Researcher: The target is a transposase, with this sequence: MIRIDSIWLATELMDMRAGTETALARVIAVFGAAKPHCAYLFANRRATRMKVLVHDGFGIWLAARRLNQGKFHWPGIRHGSEMQLDIEQLQALVLGLPWQRAGSSGAITRL

The starting antibody Fv, numbered sequentially along each chain, is: VH: EVQLVESGGGLIQPGGSLRLSCVVSGFTVSSAWMSWIRQAPGKGLEWVSVIVTADISRYADSVKGRFTISRDSSQNTLYLQMNSLRAEDTAVYYCARSDDDDDAWGQGTLVTVSS VL: DIQMTQSPSPLSASVGDRVTITCQASQDIEGFLNWYQQKPGKAPKLLIHDADTLEAGVPSRFSGSGSGTDFTFTISSLQPEDIATYYCQQMYLERVTFGGGTKVEIK

Folding the sequences together gives this model.
Amino acid sequence: MIRIDSIWLATELMDMRAGTETALARVIAVFGAAKPHCAYLFANRRATRMKVLVHDGFGIWLAARRLNQGKFHWPGIRHGSEMQLDIEQLQALVLGLPWQRAGSSGAITRL
Amino acid sequence: EVQLVESGGGLIQPGGSLRLSCVVSGFTVSSAWMSWIRQAPGKGLEWVSVIVTADISRYADSVKGRFTISRDSSQNTLYLQMNSLRAEDTAVYYCARSDDDDDAWGQGTLVTVSS
Amino acid sequence: DIQMTQSPSPLSASVGDRVTITCQASQDIEGFLNWYQQKPGKAPKLLIHDADTLEAGVPSRFSGSGSGTDFTFTISSLQPEDIATYYCQQMYLERVTFGGGTKVEIK
Repeated sequence: MIRIDSIWLATELMDMRAGTETALARVIAVFGAAKPHCAYLFANRRATRMKVLVHDGFGIWLAARRLNQGKFHWPGIRHGSEMQLDIEQLQALVLGLPWQRAGSSGAITRL
Repeated sequence: EVQLVESGGGLIQPGGSLRLSCVVSGFTVSSAWMSWIRQAPGKGLEWVSVIVTADISRYADSVKGRFTISRDSSQNTLYLQMNSLRAEDTAVYYCARSDDDDDAWGQGTLVTVSS
Repeated sequence: DIQMTQSPSPLSASVGDRVTITCQASQDIEGFLNWYQQKPGKAPKLLIHDADTLEAGVPSRFSGSGSGTDFTFTISSLQPEDIATYYCQQMYLERVTFGGGTKVEIK
């Protein structure tokens, strides 16, 4: 199993036609570096496609995901240039669900 | 308003060199993937090159090693340096902006390579 | 490079006919497929991006479908102004390939 310690979402867009080299360049431009055991999430403008670049400590790989209907709930510029997600937020995000109130460290106070 | 205007085409002998320019307005040339596409008379469209970042460019095999794509953000201009020209390089050359859900093309500039 | 096989070429049809053009990619291109219309003396015009999404201002008689390697472009009822050459284009992983083109003519 690949160990991922941090999940980072960029509010800046990436062209979904990007290959691994171009995606890595985009991660470095937005986050300053691609750190080991980190995942980096980007979407297109329409939020119908997303890419995840993962540095697993030994190398990098790139995963692509497309929704057949609906959009990913991608945060806008007012949330800053980047956000950190926990695993529950990631799971909701990739399903095209609202996620910004999921997966907090405390008790769930609403459904 | 987005506009792309190519220039620099003309008649050149085989083995010659030519530099095409594409002046863009309505956006910054470095903010998008920029491409050159060509069309030989009576033939189909052929992709030539794309510049993705300052350090990342791609070329069709037919032009690799002879053509260089570049851009100058201060003049908002895309370039195609064409060296060692051959008769089969004769075409109308289009400048294009490519985006996930938008594109724009210039009207083209004719390059004729003939002895 | 990814090869794009486009058919038919050419195509003759009557006004009002349903016109179908196909493109086949030599590998899965994940739906990164565009359709262009080109009239003589003019630059190509994008009609459909992402295999099935109509560009703004494009008449609803145009449509696209397909996934993986097989893609279809359809004009539901051919109009005189649709006489043009049509190209598919893939842009998977930064490199681009066009199909050979389909010239649509009136019978």

Modeller: All structures and outcomes here are computed predictions about the binding interface, not measurements.

Researcher: What happens with heavy-chain R58N and light-chain M91Y? Arg58, in CDR-H2, forms a salt bridge with target Glu21, and Met91, in CDR-L3, rests against target Arg17.

Modeller: The modelled interface deteriorates sharply. Tyr91 still meets Arg17, but Asn58 has no lasting contact, and light-chain Phe32 slips off Arg17. Losing the charge pair probably contributes, though the substitutions cannot be judged separately.

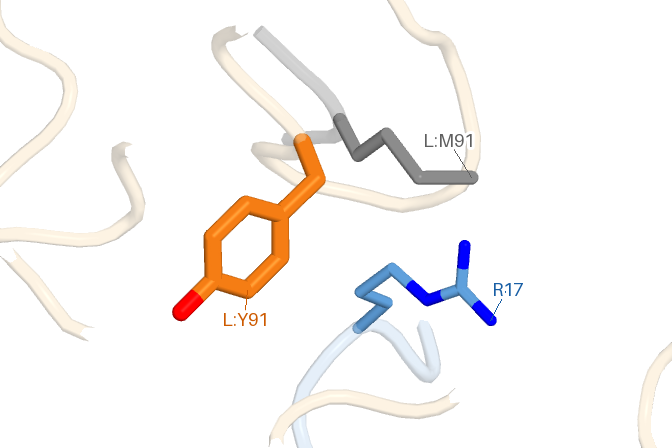
Light-chain M91Y beside target Arg17, with the old side chain gray, the new one orange and target residues blue. Only one of the repeated predictions is pictured each time, with dashes for its possible hydrogen bonds; the description keeps to bonds found in a majority of the models.

Researcher: Back on the starting design, what about heavy-chain S98Y with light-chain T53E? Ser98, in CDR-H3, hydrogen-bonds to target Arg17, while Thr53, in CDR-L2, only grazes target Arg46.

Modeller: This variant is less likely to bind, by the model. Glu53 gains a salt bridge with Arg46, but Tyr98 hardly reaches Arg17. The bulky ring may not fit where serine made its hydrogen bonds.

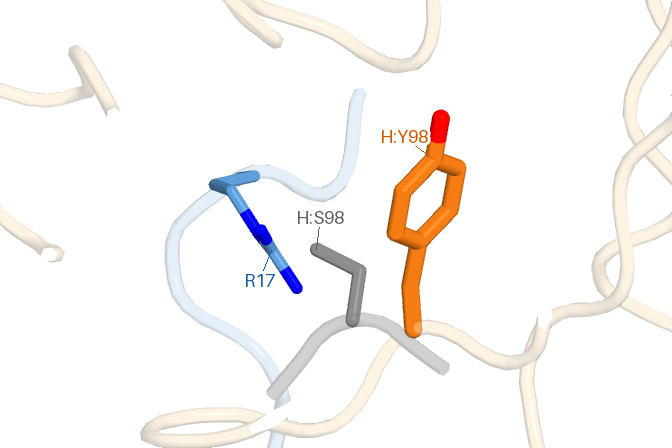
Heavy-chain S98Y with target Arg17.

Researcher: And heavy-chain R58V with D101W? Arg58 pairs with target Glu21; Asp101, in CDR-H3, pairs with target Arg45 and lies against Arg46.

Modeller: That is computed to be strongly unfavorable. Val58 makes no stable contact, and Trp101 leans on Arg46 without any charge to offer Arg45. Packing seems a poor exchange for those salt bridges.

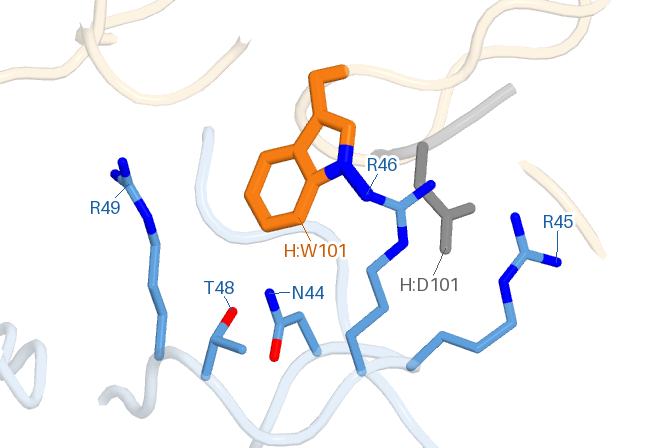
Heavy-chain D101W near target Arg45 and Arg46.

Researcher: Take heavy-chain I56R with light-chain D50E. Ile56, in CDR-H2, sits against Glu21 and Thr22 on a target helix. Asp50, in CDR-L2, forms a salt bridge with target Arg49.

Modeller: The modelled interface deteriorates greatly. Arg56 keeps the packing and hydrogen-bonds to Thr22, while Glu50 pairs with both target Arg46 and Arg49. Elsewhere, heavy-chain Ser98 loses a hydrogen bond to target Arg17, as does light-chain Glu30 to Arg49, but the contacts do not really explain so large a drop.

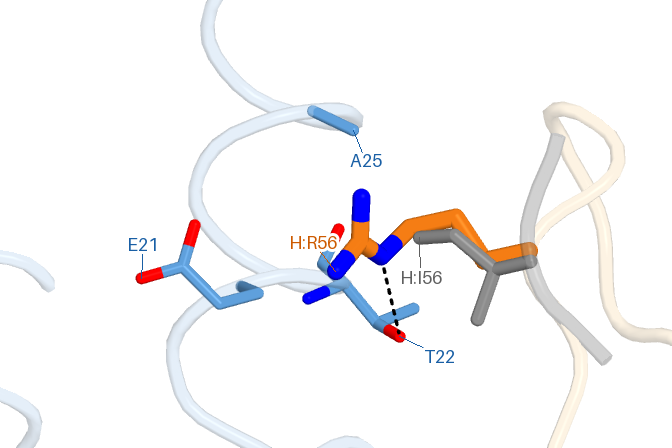
Heavy-chain I56R by target Glu21, Thr22 and Ala25.

Researcher: What if heavy-chain R58M and light-chain D50F replace the residues paired with target Glu21 and Arg49, respectively?

Modeller: By the model, binding becomes less likely. Met58 finds no steady partner, and Phe50 rests on Arg49, which loses contacts with light-chain Glu30 and Phe32. Hydrophobic side chains probably cannot make up for the missing charge pairs.

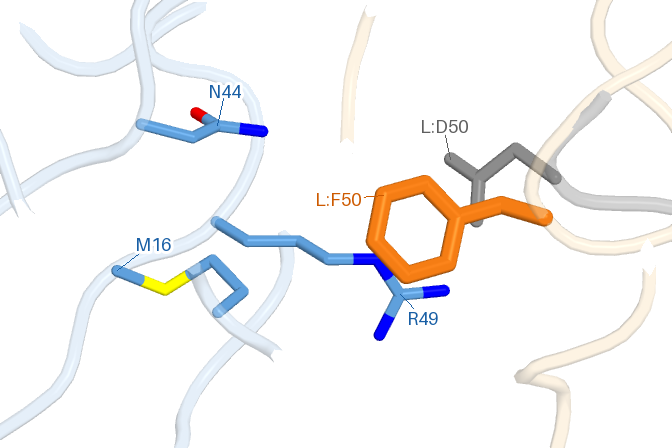
Light-chain D50F near target Met16, Asn44 and Arg49.

Researcher: How about heavy-chain W33R with D99Q? Trp33, in CDR-H1, covers target Asp15, Arg17 and Ala18. Asp99, in CDR-H3, pairs with target Arg45 but sits near the like-charged Asp15.

Modeller: The pair is computed to be highly unfavorable. The antibody has no reliable placement, so there are no new contacts to interpret. Plausibly, swapping a broad ring for a positive charge beside Arg17 is costly, as may be losing the bridge to Arg45.

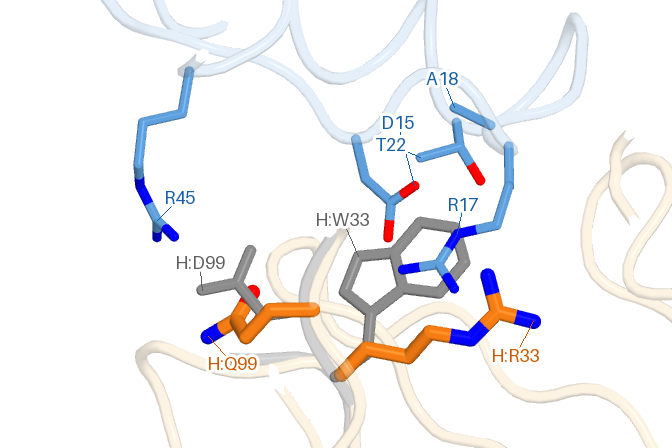
Heavy-chain W33R and D99Q with target Asp15, Arg17, Ala18 and Arg45.

Researcher: Consider light-chain F32Q with M91Y. Phe32, in CDR-L1, lies against target Met16, Arg17 and Arg49, and Met91 against Arg17.

Modeller: The modelled interface deteriorates. Tyr91 stays on Arg17, and Gln32 hydrogen-bonds to the Met16 backbone but lacks the ring's packing. A flat aromatic face probably suits these methionine and arginine side chains better.

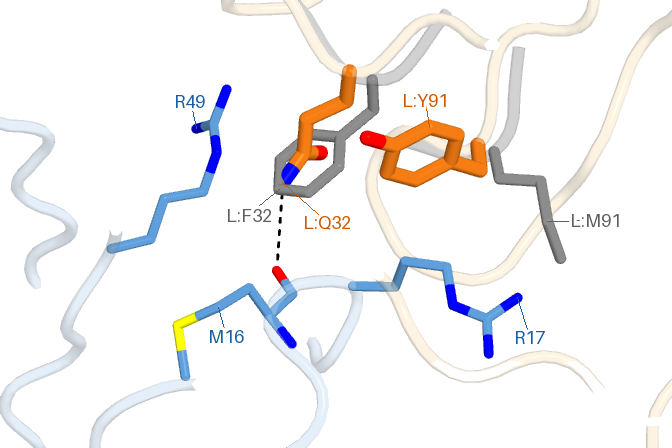
Light-chain F32Q and M91Y with target Met16, Arg17 and Arg49.

Researcher: What of heavy-chain I56L with light-chain G31K? Ile56 contacts target Glu21 and Thr22, and Gly31, in CDR-L1, just brushes target Arg49 and Arg66.

Modeller: This variant is far less likely to bind, by the model, and its position on the target is uncertain. Lysine would bring positive charge toward those arginines, which may repel it, but leucine's different branching could also matter.

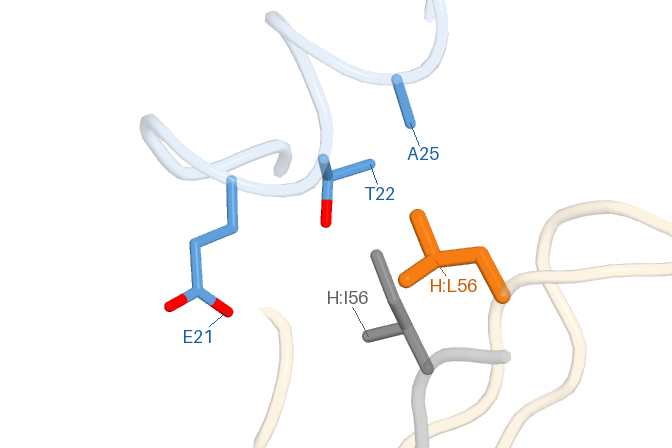
Heavy-chain I56L by target Glu21, Thr22 and Ala25.

Researcher: And heavy-chain D100Q with light-chain L93T? Asp100, in CDR-H3, presses against target Asp15 despite their like charges. Leu93, in CDR-L3, has a backbone-to-backbone hydrogen bond with target Arg17.

Modeller: The modelled interface is essentially unchanged, so the starting design remains the running best. Gln100 removes the like-charge pairing and hydrogen-bonds to Asp15 through its backbone, and light-chain Glu30 gains a salt bridge with target Arg49. However, Thr93 only skims Arg17, so gains and losses may cancel.

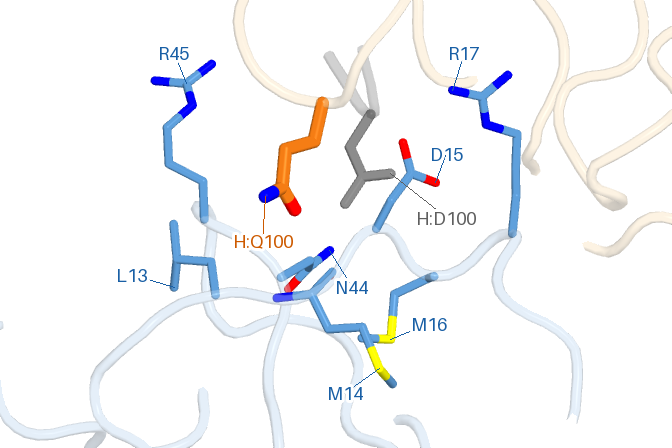
Heavy-chain D100Q near target Asp15, Met16, Arg17 and Asn44.

Researcher: Suppose we combine heavy-chain I56T and light-chain F32L. Ile56 packs against target Glu21 and Thr22, and Phe32 against target Met16, Arg17 and Arg49.

Modeller: That is computed to be unfavorable. Thr56 has no persistent contact, Leu32 retains only Arg49, and light-chain Glu94 loses its backbone hydrogen bond to Arg17. The smaller side chains likely cover too little surface, even though light-chain Glu55 gains a salt bridge with target Arg46.

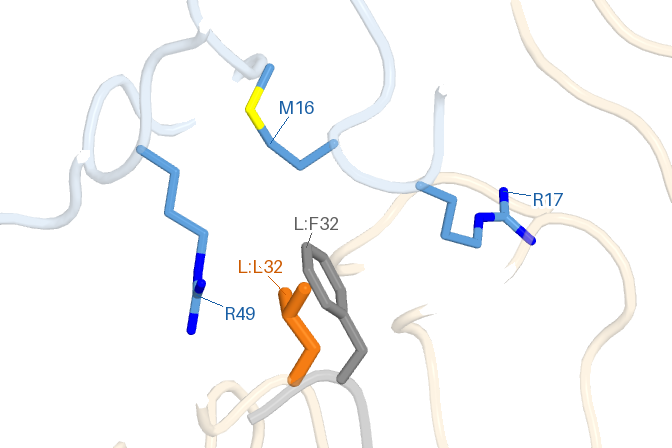
Light-chain F32L with target Met16, Arg17 and Arg49.

Researcher: What about heavy-chain I56N with R58K? Ile56 touches target Glu21 and Thr22, and Arg58 pairs with Glu21.

Modeller: The modelled interface deteriorates severely. Asn56 hydrogen-bonds to Thr22 but gives up the packing, and Lys58 fails to hold Glu21. Positive charge alone appears insufficient; arginine's reach and forked tip may be needed.

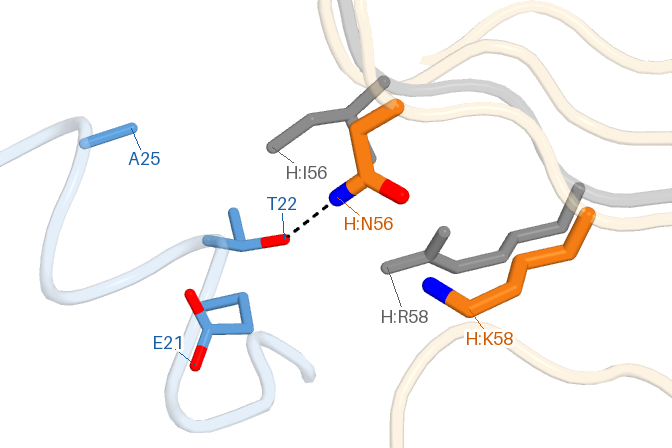
Heavy-chain I56N and R58K by target Glu21, Thr22 and Ala25.

Researcher: How do heavy-chain D100E and light-chain E30D fare? Asp100 lies against target Asp15, and Glu30, in CDR-L1, hydrogen-bonds to target Arg49 through its backbone.

Modeller: The modelled interface improves, and this variant becomes the running best. Glu100 remains near Asp15, but also packs against target Met16 and Asn44, hydrogen-bonding to Asn44 and the Met16 backbone. Asp30 forms salt bridges and backbone hydrogen bonds with target Arg49 and Arg66. Each acid's new length seems to place its charge better, though either could account for the gain.

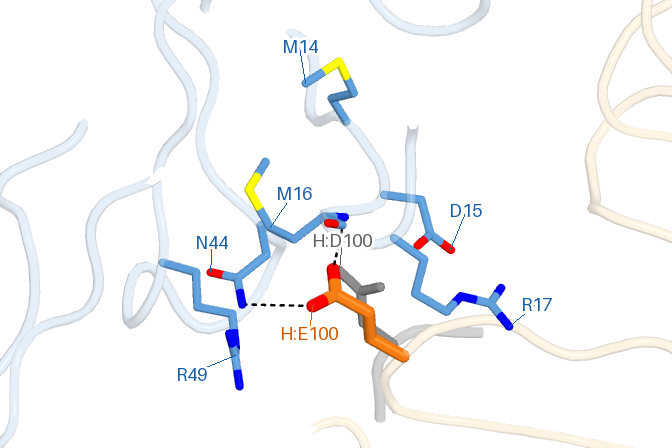
Heavy-chain D100E among target Asp15, Met16, Arg17 and Asn44.

Researcher: On that background, what do heavy-chain R58M and light-chain D50Y do? Arg58 pairs with target Glu21, and Asp50 now with both target Arg46 and Arg49.

Modeller: Binding is much less likely, by the model. Met58 scarcely touches target Thr22, heavy-chain Ile56 comes off the helix, and Tyr50 merely rests on Arg49. The lost salt bridges are again the likely cause.

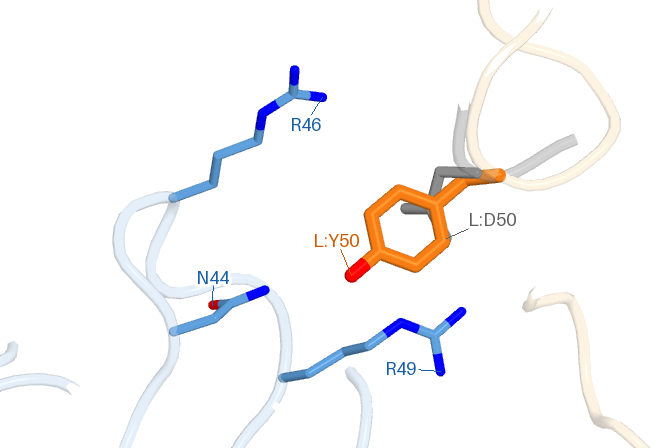
Light-chain D50Y near target Asn44, Arg46 and Arg49.

Researcher: Take heavy-chain D101E with light-chain M91Q. In the running best, Asp101 pairs with target Arg45 and Arg46, and Met91 lies against target Arg17.

Modeller: This is computed to be favorable, so both substitutions join the running best. Glu101 keeps the salt bridges, while Gln91 preserves the packing on Arg17 and adds a hydrogen bond. Heavy-chain Glu100 and the backbone of light-chain Leu93 also engage Arg17. A better fit around that arginine may explain the gain, though neither substitution is tested alone.

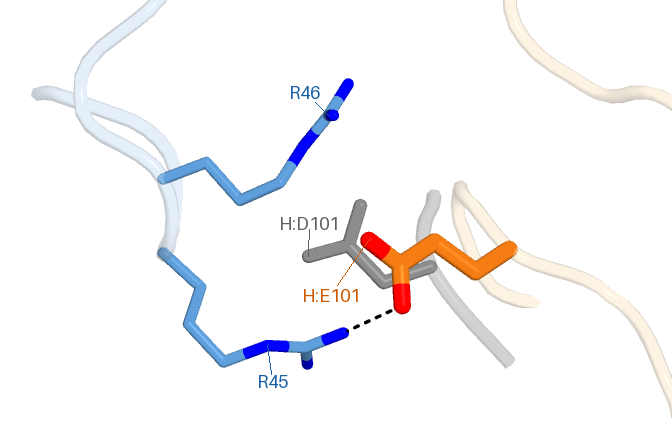
Heavy-chain D101E with target Arg45 and Arg46.

Researcher: And light-chain D50Y with E94Q? Asp50 pairs with target Arg49. Glu94, in CDR-L3, rests on target Ala18 and hydrogen-bonds to Thr22 and the backbones of Arg17 and Gly19.

Modeller: The modelled interface deteriorates markedly. Gln94 keeps the bonds to Gly19 and Thr22, but its backbone releases Arg17, and light-chain Gln91 loses its hydrogen bond there too. Tyr50 lies against target Arg49 and Arg66 without a salt bridge. Removing acids from such a positive surface probably hurts.

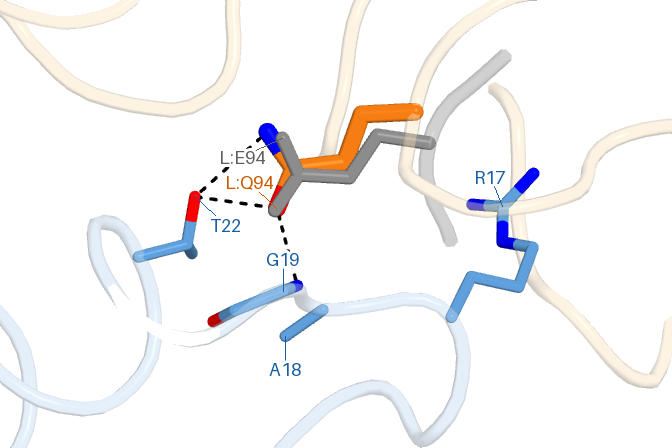
Light-chain E94Q with target Arg17, Ala18, Gly19 and Thr22.

Researcher: What about heavy-chain W33I with E100L? Trp33 covers target Asp15, Arg17 and Ala18. Glu100, near Asp15, packs against target Met16, Arg17 and Asn44, hydrogen-bonding to Asn44 and the Met16 backbone.

Modeller: This variant is computed to be very unfavorable, and no dependable binding arrangement emerges. Isoleucine offers less surface than tryptophan, and leucine's side chain cannot hydrogen-bond, so either loss could be responsible.

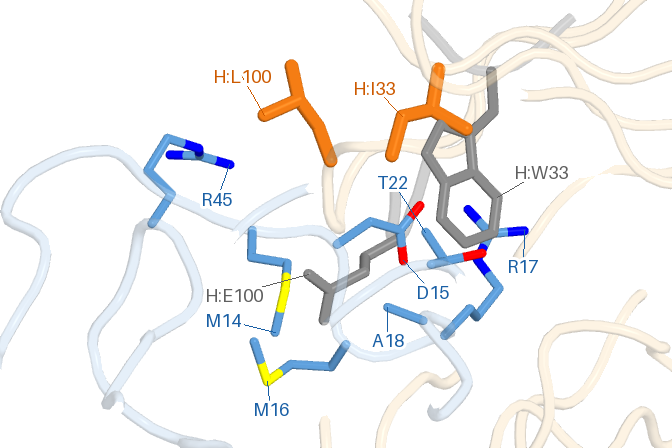
Heavy-chain W33I and E100L near target Asp15, Met16, Arg17 and Ala18.

Researcher: Which design comes out best overall?

Modeller: The one carrying heavy-chain D100E and D101E with light-chain E30D and M91Q. Its interface is confidently modelled, and it is predicted to be more likely to bind than the starting design. Its sequence is: VH: EVQLVESGGGLIQPGGSLRLSCVVSGFTVSSAWMSWIRQAPGKGLEWVSVIVTADISRYADSVKGRFTISRDSSQNTLYLQMNSLRAEDTAVYYCARSDEEDDAWGQGTLVTVSS VL: DIQMTQSPSPLSASVGDRVTITCQASQDIDGFLNWYQQKPGKAPKLLIHDADTLEAGVPSRFSGSGSGTDFTFTISSLQPEDIATYYCQQQYLERVTFGGGTKVEIK

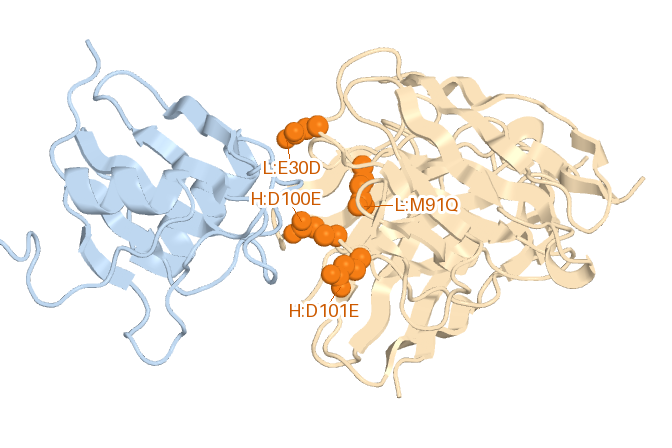
The whole final complex, with the target pale blue, the antibody pale orange and side chains that differ from the start as orange spheres.

Researcher: What does this target want from a binder?

Modeller: The predictions favor a close fit around the target loop holding Arg17. Heavy-chain Trp33 and light-chain Phe32 supply aromatic surfaces there. Hydrogen bonds come from a small serine at heavy-chain 98, a long acid at heavy-chain 100, and light-chain Gln91, Glu94 and the Leu93 backbone.

They also favor acids of suitable length facing the other target arginines: heavy-chain Glu101 for Arg45 and Arg46, light-chain Asp30 for Arg49 and Arg66, and light-chain Asp50 for Arg49. At the target helix, they prefer heavy-chain Arg58 paired with Glu21, with heavy-chain Ile56 and Val52 providing hydrophobic packing on Thr22.

They argue against replacing Arg58, even with lysine, giving up Ile56 or those aromatic rings, trading acids for hydrophobic groups, and adding positive charge near the arginines. Because the substitutions all come in pairs, each single-position preference remains an inference.